Side-chain swaps in an antibody against a DUF1488 family protein

Our target is a DUF1488 family protein from Burkholderiales, possibly a single domain of it: MTEHDDDPESDFIESPLSQSVFRNGVAVRVEIYGDSRGGWILEIVDAANTSHVWNEHFETDQQALAEALRALDEEPLTFLGRATDRPLN

Our starting binder is an antibody Fv: VH: EVQLQQPGPVLVKPGASVRMSCKASGYTYNLYLVNWVKQSHGKSLEWIGIILSSGGSTKYNQKFKGKATLTVDTSSSTAYMELNSLTSEDSAVYYCTRKDLPEPGERTKYYWGQGTSVTVSS VL: DVVLTQTPLSLPVNIGDQASISCKSTKSLVEEDRVASLDWYLQKPGQSPQLLIYLVSNRFSGVPDRFSGSGSGTDFTLKISRVEAEDLGVYYCFQRDYGYTFGSGTKLEIK

This is the structural model for those sequences.
Amino acid sequence: MTEHDDDPESDFIESPLSQSVFRNGVAVRVEIYGDSRGGWILEIVDAANTSHVWNEHFETDQQALAEALRALDEEPLTFLGRATDRPLN
Amino acid sequence: EVQLQQPGPVLVKPGASVRMSCKASGYTYNLYLVNWVKQSHGKSLEWIGIILSSGGSTKYNQKFKGKATLTVDTSSSTAYMELNSLTSEDSAVYYCTRKDLPEPGERTKYYWGQGTSVTVSS
Amino acid sequence: DVVLTQTPLSLPVNIGDQASISCKSTKSLVEEDRVASLDWYLQKPGQSPQLLIYLVSNRFSGVPDRFSGSGSGTDFTLKISRVEAEDLGVYYCFQRDYGYTFGSGTKLEIK
Repeated sequence: MTEHDDDPESDFIESPLSQSVFRNGVAVRVEIYGDSRGGWILEIVDAANTSHVWNEHFETDQQALAEALRALDEEPLTFLGRATDRPLN
Repeated sequence: EVQLQQPGPVLVKPGASVRMSCKASGYTYNLYLVNWVKQSHGKSLEWIGIILSSGGSTKYNQKFKGKATLTVDTSSSTAYMELNSLTSEDSAVYYCTRKDLPEPGERTKYYWGQGTSVTVSS
Repeated sequence: DVVLTQTPLSLPVNIGDQASISCKSTKSLVEEDRVASLDWYLQKPGQSPQLLIYLVSNRFSGVPDRFSGSGSGTDFTLKISRVEAEDLGVYYCFQRDYGYTFGSGTKLEIK
């Protein structure tokens, strides 16, 4: 029995574990992407719309989420979303 | 700073296809997301689909499956959308938006192109 | 599946008025211990949309504090405490909890 009759056009997968989180006073969006090259990409987007992307690919989306939550618990100030204090030019 | 360039207005005949570009210039990254959005005659916005630059993986709004095809050319930092079998209902402004996925701590945001107006007329 | 219905569709105001825009979802956007992925955009005449409010209530960088967002579940609100000329345009709510859906739009215009 084959595992799937997958549609090749739909191999981009946003994990159902992707979610917006309010944790330790920090509001972020956790984005977890699977792609055709295997593995899962983890991104945290803070309130200033700064992306925090992990260089490693995770074997499972559960591992990616666990790392996001660990990072929010251990380094909440990293994700506070400070507005840029440079002029927009 | 990323700027997105989309082509100017396009006039096409029913039944034809059109391929439009979304080209990033300035400082760019190899890992990025591009979304495409349709806006008919100043009406509400409709999400068409998304493409990840790494591997070219796509996801489409079901309404646009078979109508739109998204691709990327990473060497030129350009995303493309092709619309096929055009009808008057495809007349709209089509926006691309792009978000670079840089190393942690670097600032990025979704950038919007200025839109491409497509008019389908005989 | 999710439809975001905004009211009013048109909101005529005088400069200096308070404005309030509603976005109602056909499906609850909030689960236990999560924040709704509900954003607000402004599209000024002749321009592409620009992000104003992120995750219900967070102002995007550079957005004046006269803009505020609130809500949960199915009901979300954008408020402008004192409307300025630069605030005119069409406002859209946007959700990413169940696919990607824009609201119907609310045009803020001068009386």

The site spans target strands that carry S20, R29, E31, E43, S51 and V53, along with loops that include D7 to F12 and A47. Binder residues take the prefix H: or L: for the heavy or light chain, target residues take none, and numbering runs sequentially along each chain. Every structure and outcome here is computed, and none is confirmed by experiment. Each mutant is built on the best design so far, the incumbent, and compared with it.

1. Variant H:K99->Y is predicted to lower affinity. This CDR-H3 lysine forms a salt bridge with E43 and a hydrogen bond to S51. The mutant has no reliable pose to inspect, but a neutral ring cannot replace that charge pairing, which probably explains the loss.

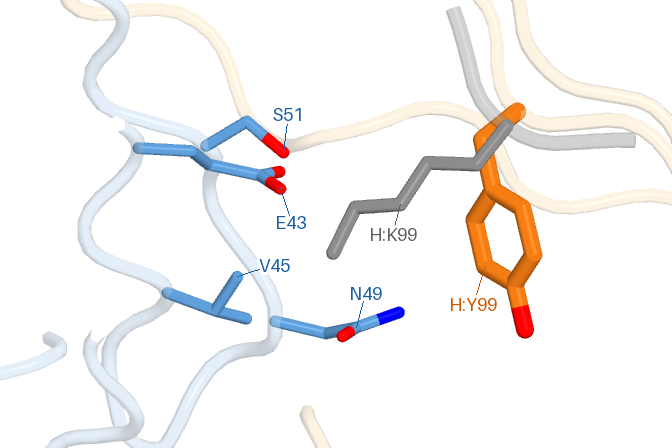
H:K99->Y is laid onto the earlier design's pose near E43, V45, N49 and S51, with the old side chain gray, the new one orange and target residues blue. Only one of the repeated predictions is pictured each time, with dashes for its possible hydrogen bonds; the discussion ignores those that don't recur across predictions.

2. Introduced into CDR-L1, L:V35->I leaves predicted affinity about the same. Valine rests against S20 and F22, and its backbone hydrogen-bonds to that of S20. Isoleucine keeps all this and also reaches V21 and A27, with no evident reward. The incumbent stays.

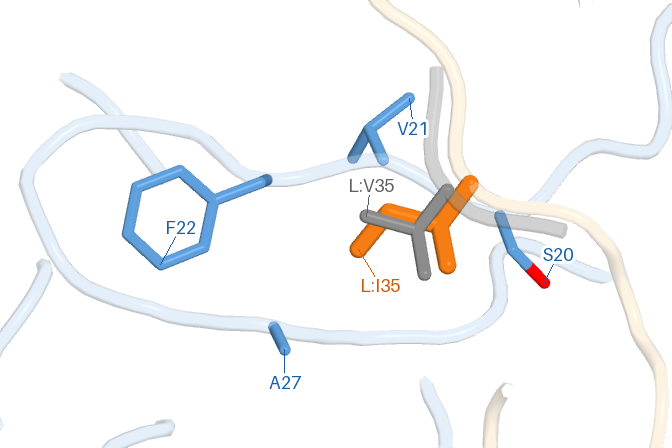
L:V35->I is shown with S20, V21, F22 and A27.

3. For H:L101->W, predicted binding is lower. The leucine, in CDR-H3, makes a hydrophobic contact with V53. With tryptophan the complex cannot be placed with confidence, so my guess is that the rigid indole is too large for this spot.

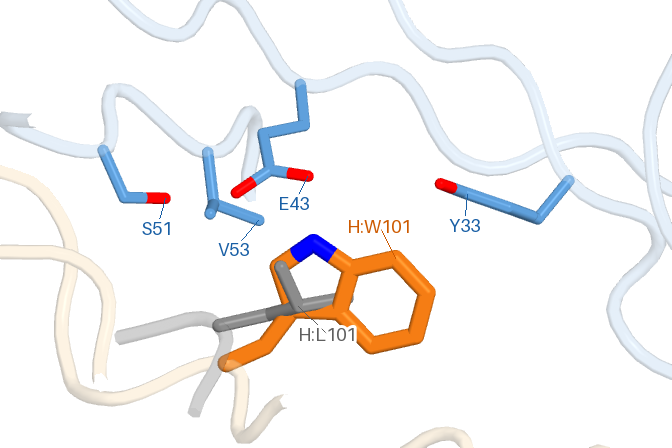
H:L101->W is shown with Y33, E43, S51 and V53.

4. The swap H:L52->Y comes out as affinity-lowering in the prediction. This CDR-H2 leucine is among the residues gathered around the ring of F12. The mutant's pose is uncertain, but a broader side chain with a polar tip may fit poorly in that cluster.

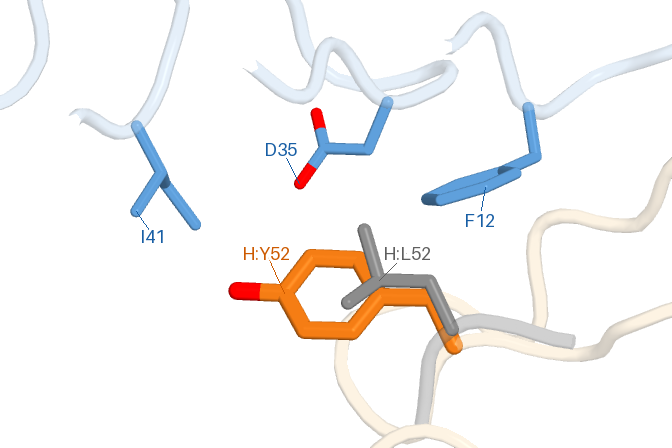
H:L52->Y is shown with F12, D35 and I41.

5. With L:F60->I in CDR-L2, modelled affinity is conserved. Phenylalanine lies against A48 and N49, and isoleucine against N49 alone. Elsewhere, H:T108 leans on S51 and L:Y54 loses its hydrogen bond to the D46 backbone. The ring seems dispensable, but the swap earns nothing and is dropped.

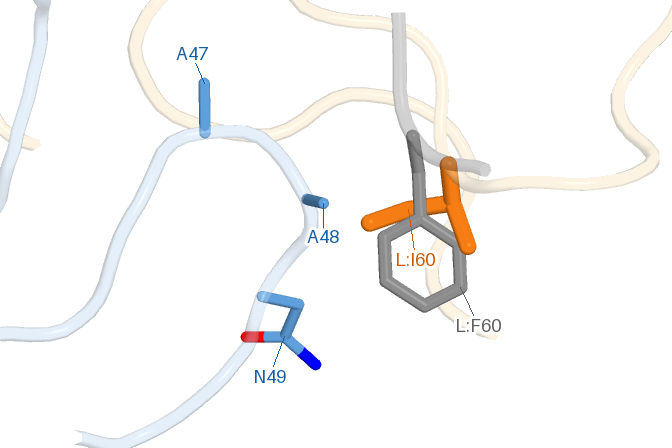
L:F60->I is shown with A47, A48 and N49.

6. For H:P104->I, binding is predicted to be higher. The CDR-H3 proline touches V53, whereas the isoleucine has no consistent partner, so its own contacts do not explain the gain. The pose shifts: H:L31 meets I41, H:E103 settles against N55, and H:E106 pairs backbones with S51, while L:Y54 and L:F60 ease away from D46 and A48. Removing proline's constraint may let the loop lie better along the strand. This mutant becomes the incumbent.

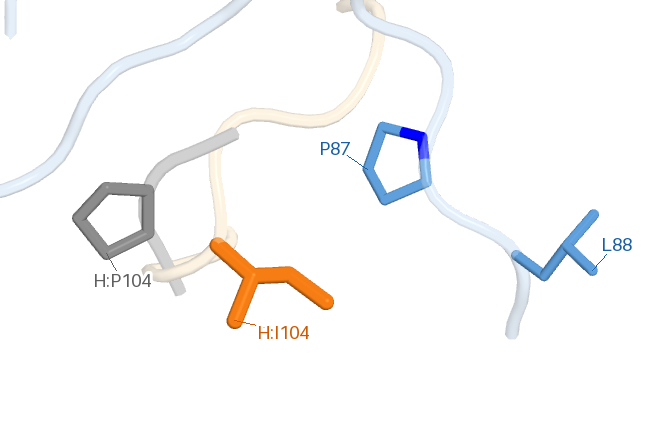
H:P104->I is shown near P87 and L88, with the old binder laid onto the new pose.

7. Variant L:S37->D is expected to weaken binding. The CDR-L1 serine hydrogen-bonds to S20 and R29. Aspartate makes a salt bridge with R29, but gives up the S20 bond and brings its negative charge close to E31. That loss and the repulsion plausibly outweigh both the bridge and a new hydrogen bond from H:T108 to S51.

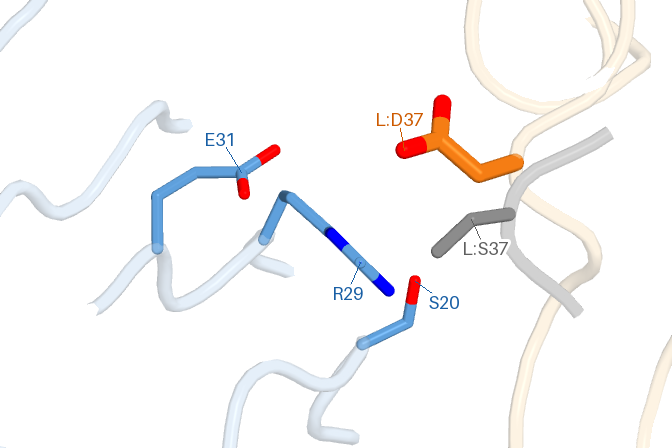
L:S37->D is shown with S20, R29 and E31.

8. Placed in CDR-H3, H:P102->I probably compromises predicted affinity. Proline sits against S51, while isoleucine only grazes S51 and V53. This proline may provide a useful fit or bend, so the same substitution need not work twice in one loop.

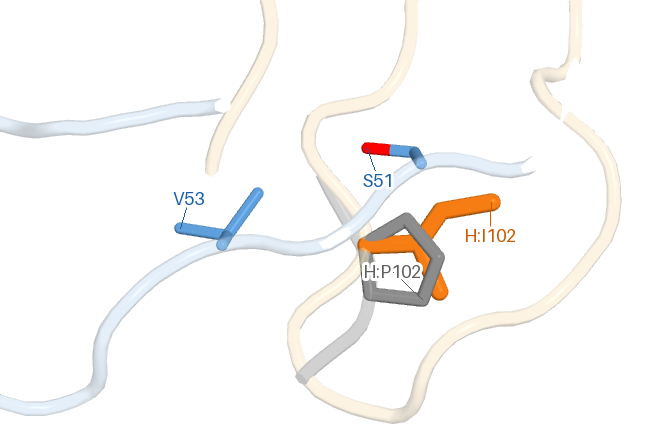
H:P102->I is shown with S51 and V53.

9. For H:I50->Q together with H:I104->V, predicted binding is far lower. In the incumbent, H:I50 of CDR-H2 lies against F12, and H:I104 has no regular partner. The mutant yields no trustworthy pose. I suspect the polar amide beside F12, though we cannot separate the two swaps.

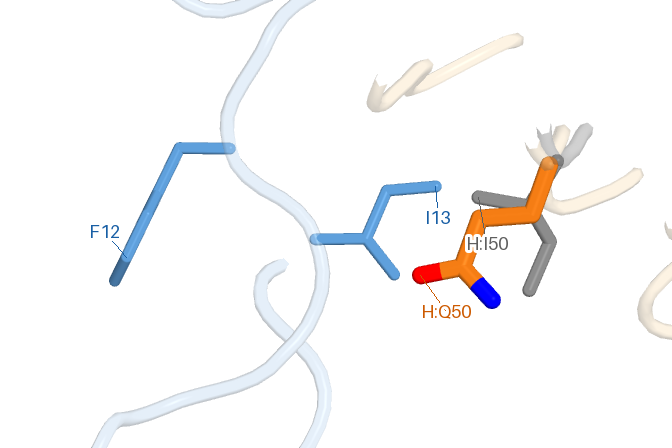
H:I50->Q is shown with F12 and I13.

10. Variant H:S57->W is predicted to reduce affinity sharply. This small CDR-H2 serine tucks against D11 and F12. With tryptophan no convincing pose emerges, which suggests there is little room where the target loop approaches so closely.

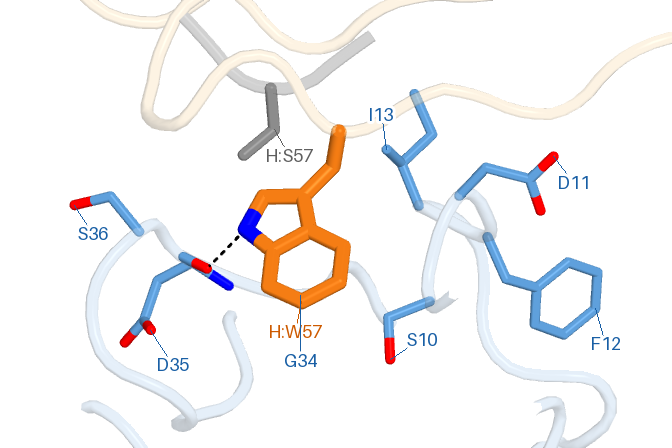
H:S57->W is shown with S10 to I13 and G34 to S36.

11. Introduced together, H:G55->W and L:Y54->G improve predicted affinity. The CDR-H2 glycine hardly reaches R37, whereas tryptophan spreads over D35, G39 and the target's histidine H57. In the light framework, tyrosine's hydrogen bond to the A47 backbone disappears, and glycine merely brushes N49. The pose moves, giving H:K59 a salt bridge with E14, H:L52 a contact with I41 and H:T108 a hydrogen bond to S51. H:L33 leaves Y33, and the backbone bonds of H:E106 to S51 and H:T108 to N49 go. Adding bulk on one side and removing it on the other may reseat the antibody, but neither swap can claim the credit alone. Both join the incumbent.

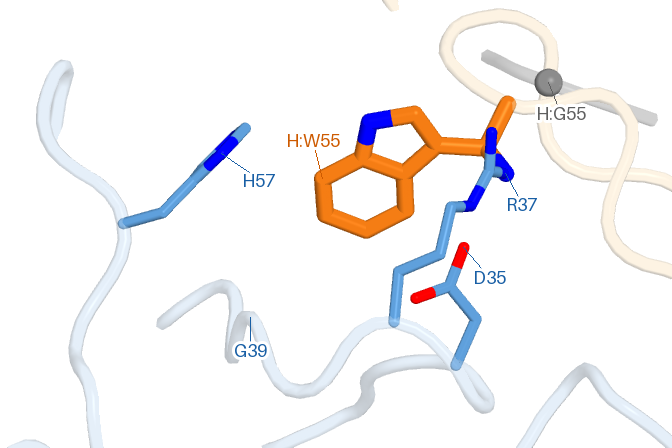
H:G55->W is shown with target residues D35, R37, G39 and H57.

12. For H:T58->Y, computed binding is far lower. This CDR-H2 position pairs its backbone with D11 and F12. Tyrosine preserves that pairing and adds hydrogen bonds to E9 and S10. The pose shifts, drawing CDR-H3 against S51 and N49, but breaking the H:K59 salt bridge with E14 and the L:N58 bond to N49. Those losses may contribute, although the contacts hardly explain so large a drop.

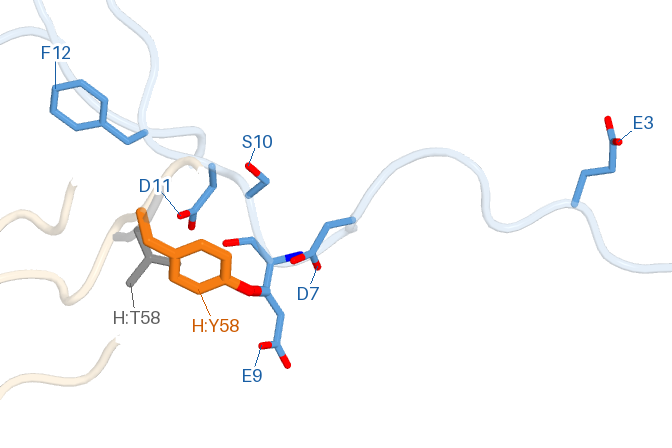
H:T58->Y is shown with E3, D7 and E9 to F12.

13. The swap L:R34->Q is predicted to enhance affinity. The CDR-L1 arginine scarcely meets S20, while glutamine nestles against Q19 and S20 and hydrogen-bonds to the S20 backbone. A shorter, neutral amide seems to suit this strand, even though L:S37 loses its bond to R29. We carry the swap forward.

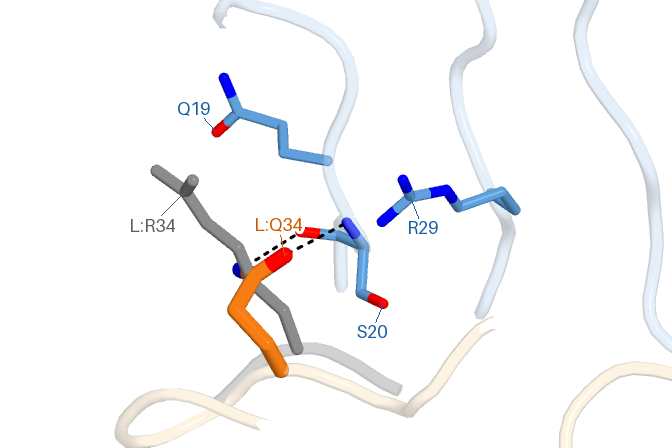
L:R34->Q is shown with Q19, S20 and R29.

14. Combining H:L52->M with L:V35->W compromises modelled affinity. Methionine keeps leucine's contacts with F12 and I41 and adds Y33. Tryptophan retains the backbone bond to S20, but its side chain moves from S20 to the region of A27 to R29, D46 and A47. H:T58 trades D11 for S10 as a backbone partner, H:S57 leaves D11, and H:K99 loses its bond to S51. The added bulk may disturb these contacts, though either swap could be responsible.

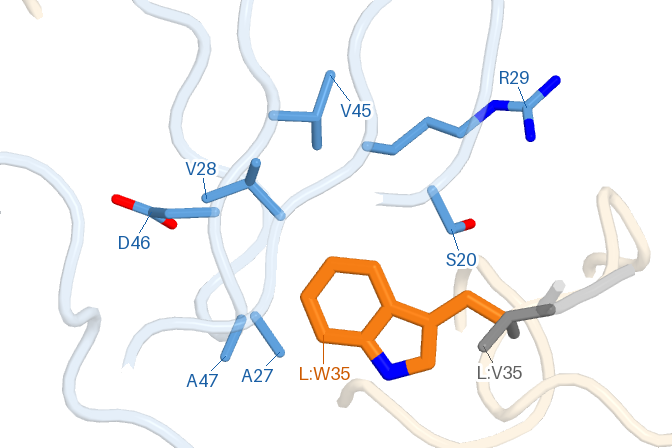
L:V35->W is shown with S20, A27 to R29 and V45 to A47.

15. For H:L33->F with H:S54->T, predicted binding is steady. In CDR-H1, phenylalanine keeps leucine's contact with F12 and adds Y33. In CDR-H2, serine's faint contact with D35 fades with threonine. H:I50 loses F12, H:L52 loses I41, and H:I104 loses a backbone bond to V53. Gains and losses may cancel, and the incumbent stands.

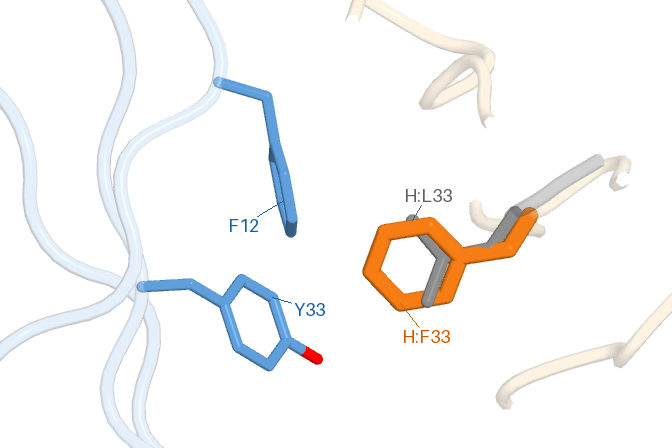
H:L33->F is shown with F12 and Y33.

The best design overall is mutant 13, which carries H:G55->W, H:P104->I, L:R34->Q and L:Y54->G. Its interface is confidently modelled, and it is predicted to bind far better than the start.

Here is its sequence: VH: EVQLQQPGPVLVKPGASVRMSCKASGYTYNLYLVNWVKQSHGKSLEWIGIILSSWGSTKYNQKFKGKATLTVDTSSSTAYMELNSLTSEDSAVYYCTRKDLPEIGERTKYYWGQGTSVTVSS VL: DVVLTQTPLSLPVNIGDQASISCKSTKSLVEEDQVASLDWYLQKPGQSPQLLIGLVSNRFSGVPDRFSGSGSGTDFTLKISRVEAEDLGVYYCFQRDYGYTFGSGTKLEIK

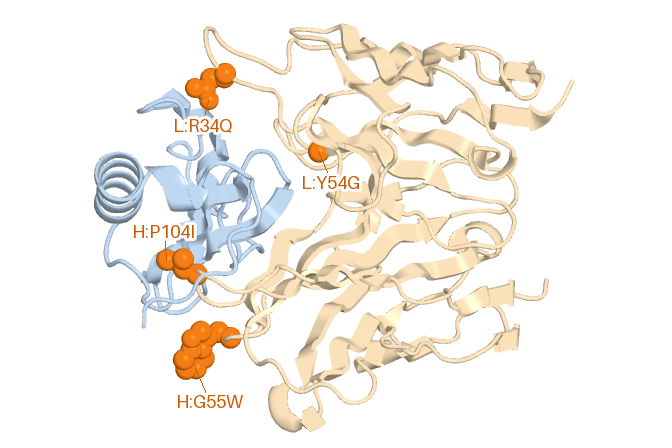
The whole final complex is shown with the target pale blue, the binder pale orange and the side chains that differ from the start as orange spheres.

So what does this target want? The predictions favor aliphatic side chains at H:33, H:50 and H:52 around F12, with a small serine at H:57 and threonine at H:58, whose backbone pairs with the target loop. They favor positive charges facing its acids: H:K99 at E43, H:K59 at E14, H:K65 at D7 and L:R96 at E31. CDR-H3 does best with leucine at H:101, probably proline at H:102, and isoleucine at H:104, which in the final model lies against the target's H52 and W54 and pairs backbones with V53. Near S20, the preference is for glutamine at L:34, valine or isoleucine at L:35 and serine at L:37. Tryptophan at H:55 is favored in combination with glycine at L:54.

The predictions argue against large aromatics at H:52, H:57, H:58, H:99 and H:101, and against an acid at L:37, near E31. A side chain that touches more of this target does not necessarily improve predicted binding.